# Substitutions in a nanobody against ribosomal protein uS17

The target is small ribosomal subunit protein uS17 from Coxiella burnetii.

Target sequence: MNKNEKMVRSLMGTVVSNKMNDTVVVRVERRVKHPKYGKFIKRSTKIHAHDKGNGCQIGDIVTIRECRPISKTKSWTLVKINERAEKVE

Starting nanobody, numbered sequentially along the chain: EVQLLESGGGEVQPGGSLRLSCAASGFSVSDYTMSWYRQAPGKQREWVSVIDDDGGAYYAESVKGRFTISRDNAKNTLYLQMSSLRAEDTAVYYCVRIDFPNSGPEPKFKRYWGQGTLVTVKP

A model of the two together, with the target as the first chain:
């Protein structure tokens, strides 16, 4: 499916935790086609992303991208904060 | 067409409780990220809470422990149970559907807003 085309994948979601050093947990939500049943299903996942300096706040809408692994559980990094939780619009 | 209609706002004393409701039409609340936002007088809108598809709930620090987001899929309705209300909780509260596209290298999001319901916490 994506073997012939190398793309840096980006996902957008809501920050749900910023408790760890240089790490943000982002809730992302995707609608995917179920391989067995063929209908779209909803998937939600929490992704740990690198956020040097812990700039994100819970509720921020952010863009994260894949990167080479920074740690065992962290192979995503913050690209930008699309919208601050306290400054919506 | 997507429609969101909030209700349940009103005046309440400090320490009081209210339950906000958001009746959704044109879509199923179980299929989308659903959130509450609020705007206090003279302030920018701010995020309050979000609920994910498996019932995981997340809250702004200012309301954590006092507010509970939930939904009733059979009634297609989103709720915000508010307790231990404080003067700083006075705001118009908005029900929001957020669409996160999950394709391409640069995803975008879109919000669908309700009209809002006013909550006033008075001494």
């Amino acid at each position: 499916m994506n073997k012939n085309e190398k793309m840096v994948r980006s996902l957008m979601g809501t920050v749900v935790s910023n408790k760890m050093n240089d790490t943000v947990v982002v809730r992302v939500e995707r609608r995917v086609k179920h391989p067995k049943y063929g209908k779209f299903i909803k998937r939600s996942t929490k992704i740990h992303a690198h956020d040097k300096g812990n700039g994100c706040q819970i509720g921020d809408i952010v863009t994260i991208r894949e990167c080479r692994p920074i740690s065992k559980t962290k192979s995503w990094t913050l690209v930008k904060i699309n919208e601050r939780a306290e400054k919506v619009e | 067409e997507v429609q969101l209609l909030e209700s349940g706002g009103g005046e309440v004393q400090p320490g009081g409780s209210l339950r906000l409701s958001c009746a959704a039409s044109g879509f199923s609340v179980s299929d989308y990220t659903m959130s509450w936002y609020r705007q206090a007088p003279g302030k920018q809108r701010e995020w309050v809470s979000v609920i994910d598809d498996d019932g995981g709930a997340y809250y702004a620090e200012s309301v954590k422990g006092r507010f509970t987001i939930s939904r009733d899929n059979a009634k297609n309705t989103l709720y915000l149970q508010m307790s231990s209300l404080r003067a700083e909780d006075t705001a118009v509260y908005y029900c929001v559907r957020i669409d996160f596209p999950n394709s391409g290298p640069e995803p975008k999001f879109k919000r669908y807003w309700g009209q809002g319901t006013l909550v006033t916490v008075k001494p």

Every structure and binding outcome here is computed, and none comes from an experiment.

## Tyr58Trp+Arg111Met

In the binder's CDR2, Tyr58 rests against target Val16, Arg27 and Lys46 and hydrogen-bonds to the lysine. In CDR3, Arg111 forms a salt bridge with target Glu83. In silico, Tyr58Trp+Arg111Met should lower affinity sharply.

No reliable binding pose emerges. Tryptophan lacks the hydroxyl and methionine the charge, so either loss could be responsible. The starting design remains the running best.

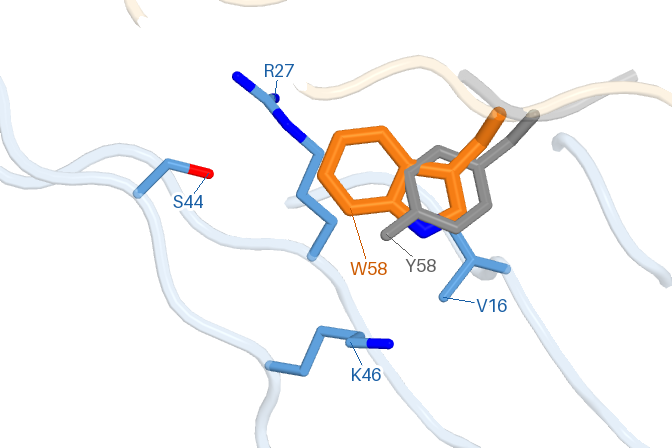
Tyr58Trp, with the old side chain gray, the new one orange, and target Val16, Arg27, Ser44 and Lys46 blue. Dashes in these pictures mark polar contacts in a single prediction; the discussion ignores those that don't recur across predictions.

## Phe100Thr+Arg111His

The binder's CDR3 lays Phe100 over target Met12 and Gly13, while Arg111 pairs with target Glu83. In this variant, the binder's predicted hold is far weaker.

The complex cannot be modelled with confidence. Threonine probably covers too little of the target strand, and the shorter, mostly neutral histidine is a poor partner for glutamate.

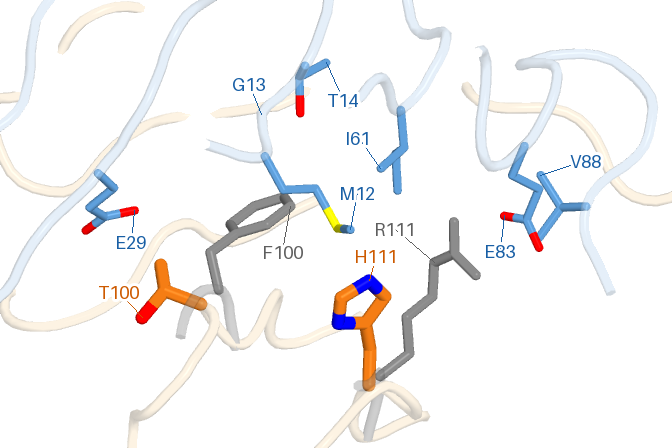
Phe100Thr+Arg111His laid onto the earlier pose, near target Met12, Gly13 and Glu83.

## Asp31Tyr+Asp53Thr

Binder Asp31, in CDR1, only grazes target Glu29 and Lys42, and Asp53, in CDR2, lies against target Lys42 and Ser44. Engineered into the running best, these substitutions roughly preserve predicted binding.

Tyr31 meets target Lys42 through packing and a backbone hydrogen bond, and Thr53 touches the same lysine. Binder Asp52, however, loses its salt bridge to target Lys46. Gains and losses may cancel, and neither substitution is kept.

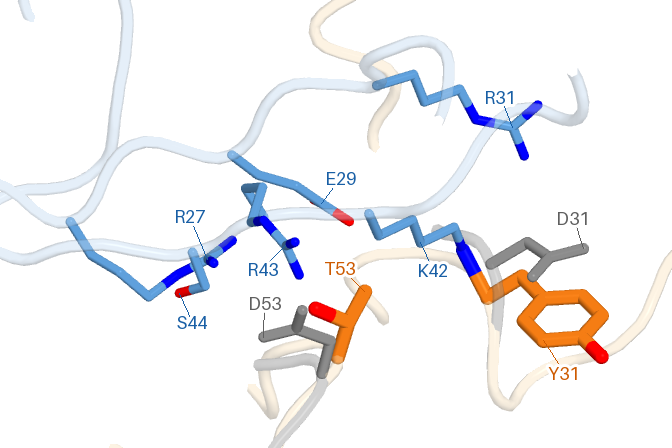
Asp31Tyr+Asp53Thr beside target Glu29, Lys42 and Ser44.

## Phe100Leu+Phe109Met

Both of these CDR3 rings contact target Met12, with Phe100 also covering target Gly13 and Phe109 reaching target Ile61. The prediction suggests that Phe100Leu+Phe109Met, placed in the running best, is highly unfavorable to binding.

The variant has no dependable pose. Both replacements are hydrophobic, so this patch seems to need a particular size or shape as well.

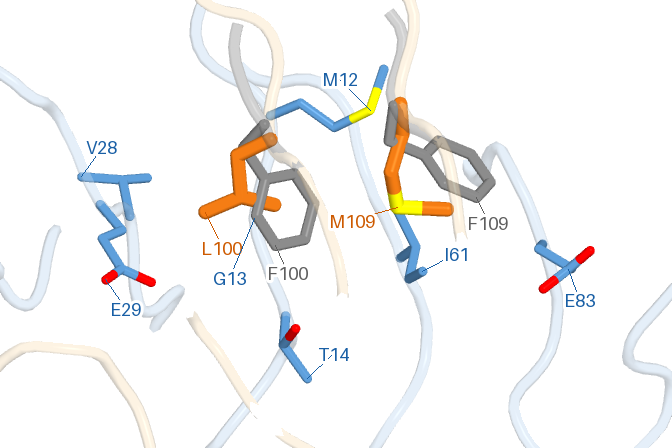
Phe100Leu+Phe109Met superimposed on the earlier pose, with target Met12, Gly13 and Ile61.

## Ile51Leu+Tyr58Lys

In CDR2, Ile51 just brushes target Arg27, whereas Tyr58 engages target Val16, Arg27 and Lys46. Given these substitutions, computed binding drops steeply.

The new contacts are uncertain. Lysine would remove a ring and bring positive charge near two basic target residues, although an effect of Leu51 cannot be excluded.

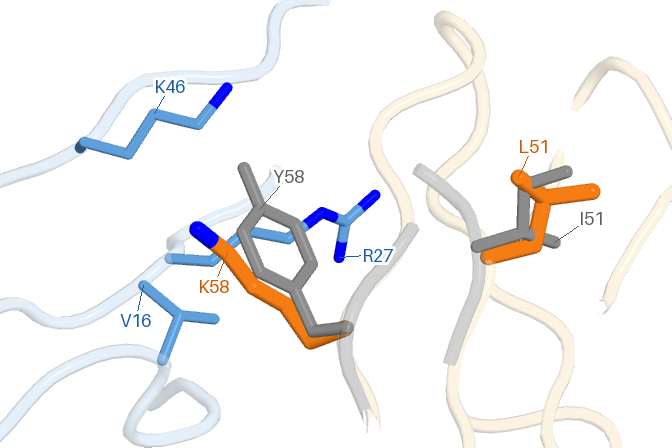
Ile51Leu+Tyr58Lys laid onto the earlier pose, beside target Val16, Arg27 and Lys46.

## Phe100Met

Here only binder Phe100, the ring over target Met12 and Gly13, changes. In silico, Phe100Met should greatly lower affinity.

This substitution is enough to leave the binder without a trustworthy pose. Glycine has no side chain, so target Gly13 probably offers a flat stretch of backbone that a rigid ring covers better than flexible methionine.

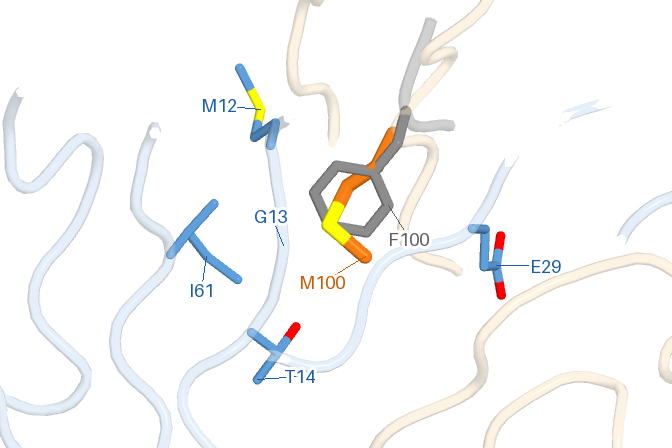
Phe100Met with target Met12, Gly13, Thr14, Glu29 and Ile61.

## Tyr58Met+Gly104Thr

Binder Tyr58 sits on target Val16, Arg27 and Lys46, and Gly104, in CDR3, lightly touches target Ser10. In this variant, the modelled hold on the target is much weaker.

No clear pose results. Methionine gives up both ring and hydroxyl, while threonine may restrict a loop shape that glycine allows.

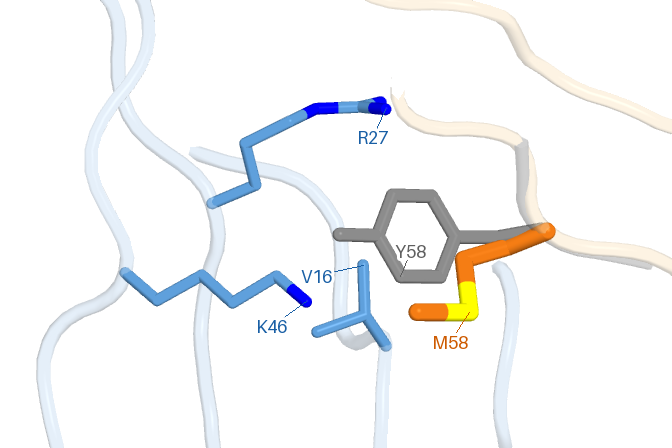
Tyr58Met near target Val16, Arg27 and Lys46.

## Tyr58Arg+Pro107Glu

Binder Tyr58 hydrogen-bonds to target Lys46, and Pro107, in CDR3, lies along target Ser10, Leu11 and Met12. Engineered into the running best, the pair is predicted to loosen binding severely.

The binder's placement is unresolved. Arginine may be repelled by the basic patch, and glutamate would sacrifice proline's rigidity and nonpolar surface.

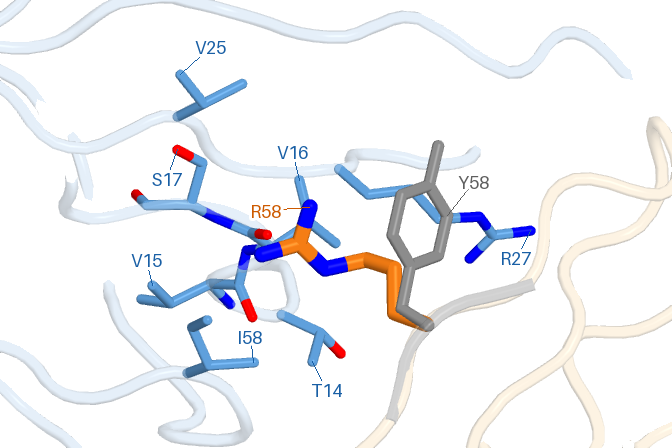
Tyr58Arg overlaid on the earlier pose, with target Val16, Val25 and Arg27.

## Asn102Tyr+Arg111Thr

In CDR3, Asn102 touches target Arg30 and hydrogen-bonds to the backbone of target Arg31, while Arg111 bridges to target Glu83. In the model, this pair appears strongly unfavorable to binding.

No convincing pose is found. Threonine cannot form the salt bridge, and tyrosine may be too large to replace asparagine against the backbone.

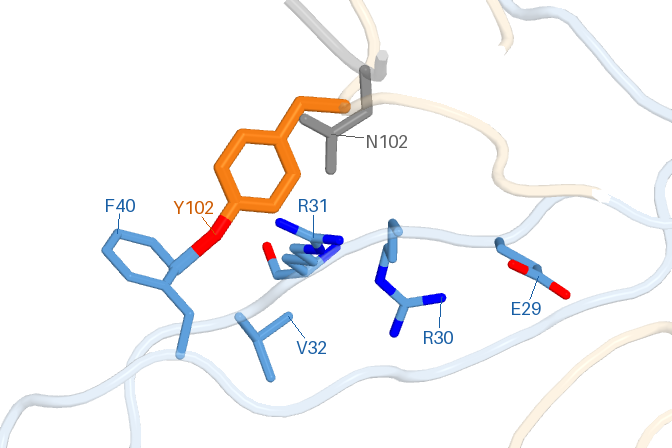
Asn102Tyr among target Arg30, Arg31, Val32 and Phe40.

## Thr33Tyr

Binder Thr33, in CDR1, hydrogen-bonds to target Arg27 and Glu29. Given Thr33Tyr, predicted binding drops.

The pose is again uncertain. Tyrosine keeps a hydroxyl but carries it much farther from the backbone, probably beyond where those hydrogen bonds can form.

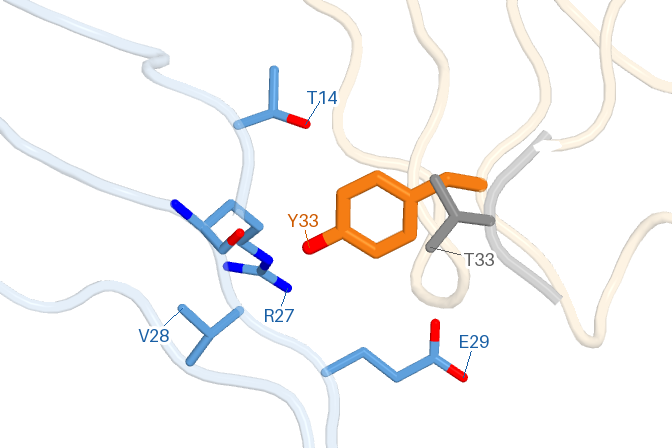
Thr33Tyr beside target Thr14, Arg27, Val28 and Glu29.

## Tyr59Val+Phe100Val

Binder Tyr59, in CDR2, makes glancing contact with target Ile58, and Phe100 covers target Met12 and Gly13. In silico, the two valines should lower affinity substantially.

New contacts cannot be assigned reliably. Given the Phe100Met result, losing that ring is a plausible cause, though Val59 may contribute.

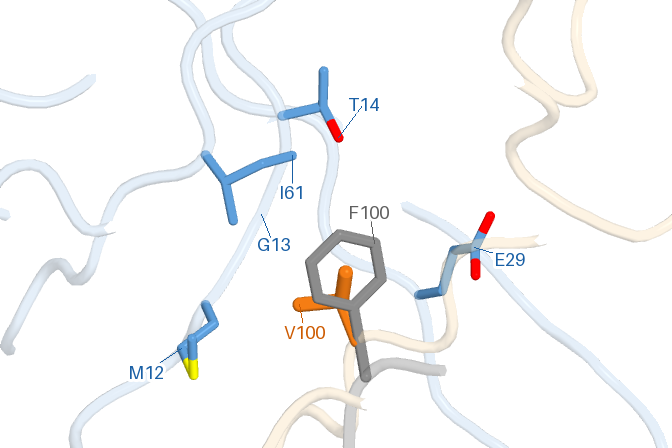
Phe100Val near target Met12, Gly13 and Ile61.

## Thr33Lys+Phe100Tyr

Binder Thr33 bonds to target Arg27 and Glu29, and Phe100 rests on target Met12 and Gly13. In this variant, the binder's computed hold is far weaker.

No well-defined pose remains. Lysine may be too long or repelled by target Arg27, and tyrosine may bury a hydroxyl without a partner. The starting design is still the running best.

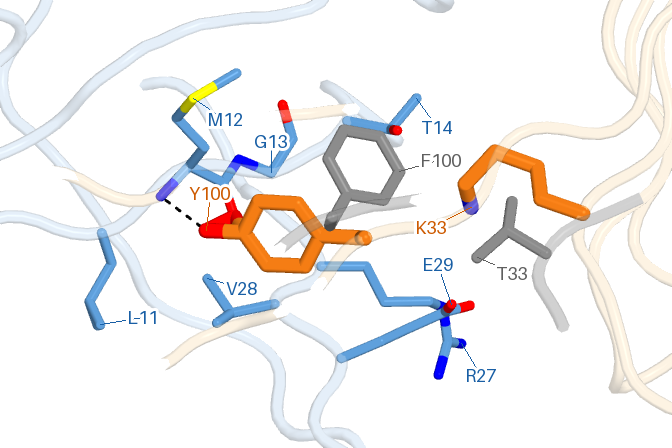
Thr33Lys+Phe100Tyr with target Met12, Gly13, Arg27 and Glu29.

## Tyr32Asn+Asp53Ile

Binder Tyr32, in CDR1, skims target Glu29 and Lys42, and Asp53 contacts target Lys42 and Ser44. Engineered into the running best, the pair tightens predicted binding.

Asn32 hydrogen-bonds to target Lys42, and Ile53 packs against target Glu29 and Lys42. A short amide may suit the lysine better than a loosely placed ring, but either substitution could supply the gain. Both enter the running best.

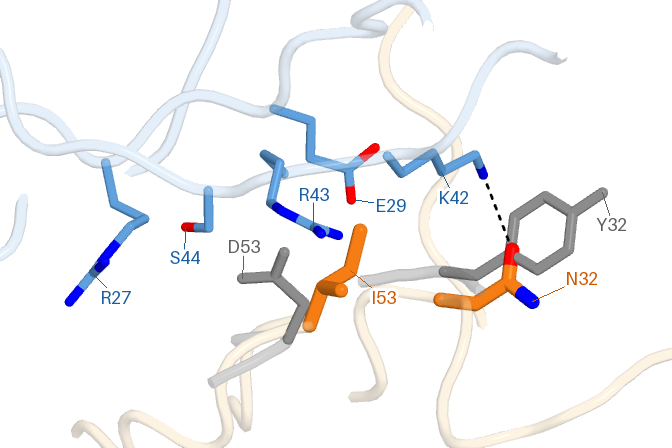
Tyr32Asn+Asp53Ile beside target Glu29, Lys42 and Ser44.

## Asp54Thr+Asn102Gln

In the new running best, Asp54 of CDR2 touches target Ser44, and Asn102 of CDR3 touches target Arg31. This pair seems, by prediction, very unfavorable to binding.

The variant yields no credible pose. Threonine removes a negative charge near a basic surface, and glutamine's extra methylene may misplace its amide. Neither is carried forward.

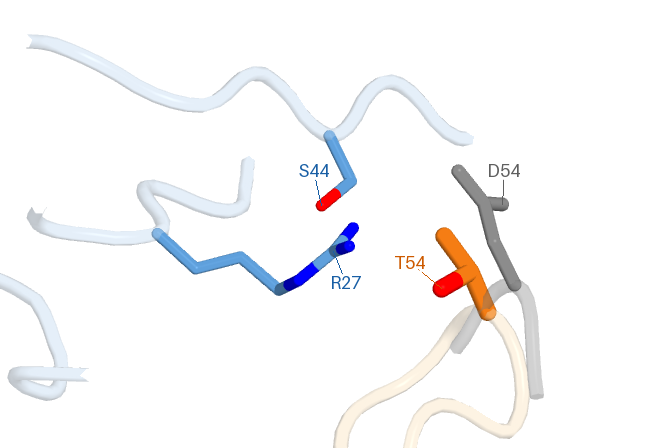
Asp54Thr with target Arg27 and Ser44.

## Asp52Phe

Binder Asp52, in CDR2, now lies against target Arg27 and forms a salt bridge with it. Given Asp52Phe, modelled binding rises.

Phe52 spreads across target Thr14, Val16 and Arg27, and binder Asp54 takes over the salt bridge. Elsewhere, binder Asn102 gains contact with target Leu11 and a hydrogen bond to the backbone of target Met12, while Ile53 leaves target Glu29. The ring probably helps by covering more of the strands while a neighbor maintains the charge pairing. This variant becomes the running best.

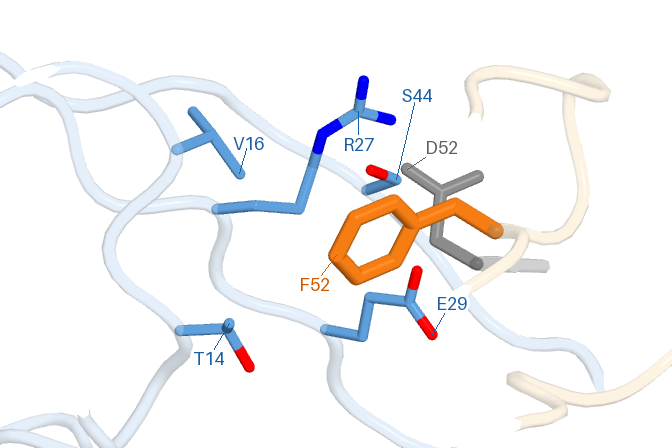
Asp52Phe near target Thr14, Val16 and Arg27.

## Asn32Met+Tyr58Trp

Binder Asn32 hydrogen-bonds to target Lys42, and Tyr58 now touches target Val16 and hydrogen-bonds to target Arg27. In silico, this pair should lower affinity.

Met32 scarcely reaches target Lys42, and Trp58 rests on target Val16 and Lys46. Binder Ile53 picks up target Glu29 and Arg43, while Asn102 trades target Leu11 and Met12 for the backbone of target Arg31. The hydrogen bonds lost at the substituted positions may explain the decline, and the running best stands.

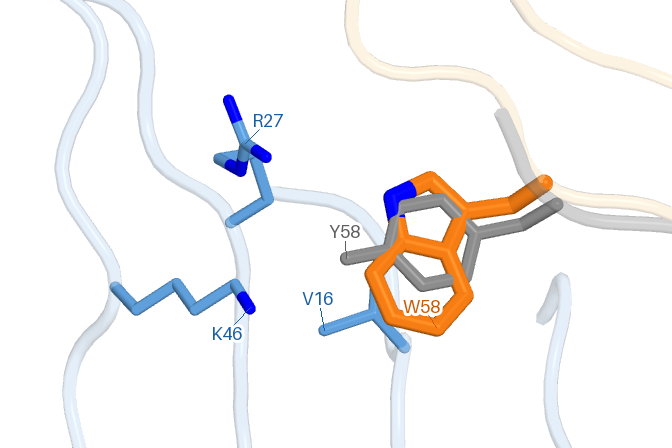
Tyr58Trp beside target Val16, Arg27 and Lys46.

## Ser30Arg+Ile53Asp

Binder Ser30, in CDR1, has no consistent target contact, and Ile53, which returns here to aspartate, leans on target Lys42. In this variant, the binder's predicted hold is stronger.

Asp53 packs against target Arg43 and hydrogen-bonds to both the backbone and side chain of target Ser44. Aspartate may fit better now that its neighbor at 52 is no longer acidic. Arg30 finds no lasting partner, so contacts do not explain any part it plays. Both substitutions are kept.

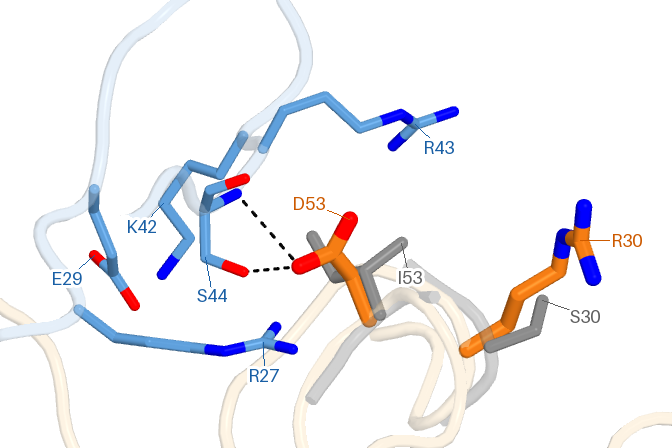
Ser30Arg+Ile53Asp with target Lys42, Arg43 and Ser44.

## The overall best and what the predictions favor

The overall best differs from the start by Ser30Arg+Tyr32Asn+Asp52Phe and is predicted to bind far better.

Final sequence: EVQLLESGGGEVQPGGSLRLSCAASGFSVRDNTMSWYRQAPGKQREWVSVIFDDGGAYYAESVKGRFTISRDNAKNTLYLQMSSLRAEDTAVYYCVRIDFPNSGPEPKFKRYWGQGTLVTVKP

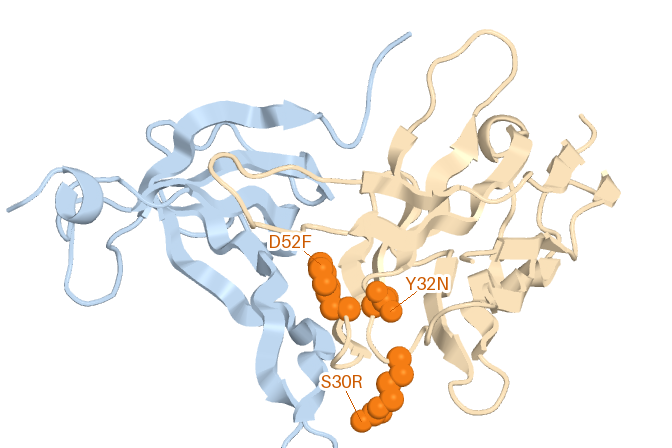
The final complex, with the target pale blue, the binder pale orange and side chains that differ from the start as orange spheres.

The predictions favor nonpolar cover over the target's strands. Binder Phe100, Pro107 and Phe109 surround target Met12, and Phe52 and Tyr58 share target Val16. Single substitutions support phenylalanine at 52 and 100, whereas the other three positions change only in pairs. Framework Trp47, never varied, adds packing against target Ile58, Gly59 and Ala85.

Around these patches, the favored side chains are mostly short and polar. Binder Asn32, Thr33 and Asp53 hydrogen-bond to target Lys42, Glu29 and Ser44, respectively, and binder Asn102 to the target backbone. Binder Asp31, Asp54 and Asp99 pair with target Arg43, Arg27 and Lys42, while binder Arg111 complements target Glu83.

The predictions argue against replacing the binder's Phe100 or putting a large side chain at 33. Less directly, they also disfavor exchanging Tyr58, enlarging Asn102 or removing the positive charge at 111.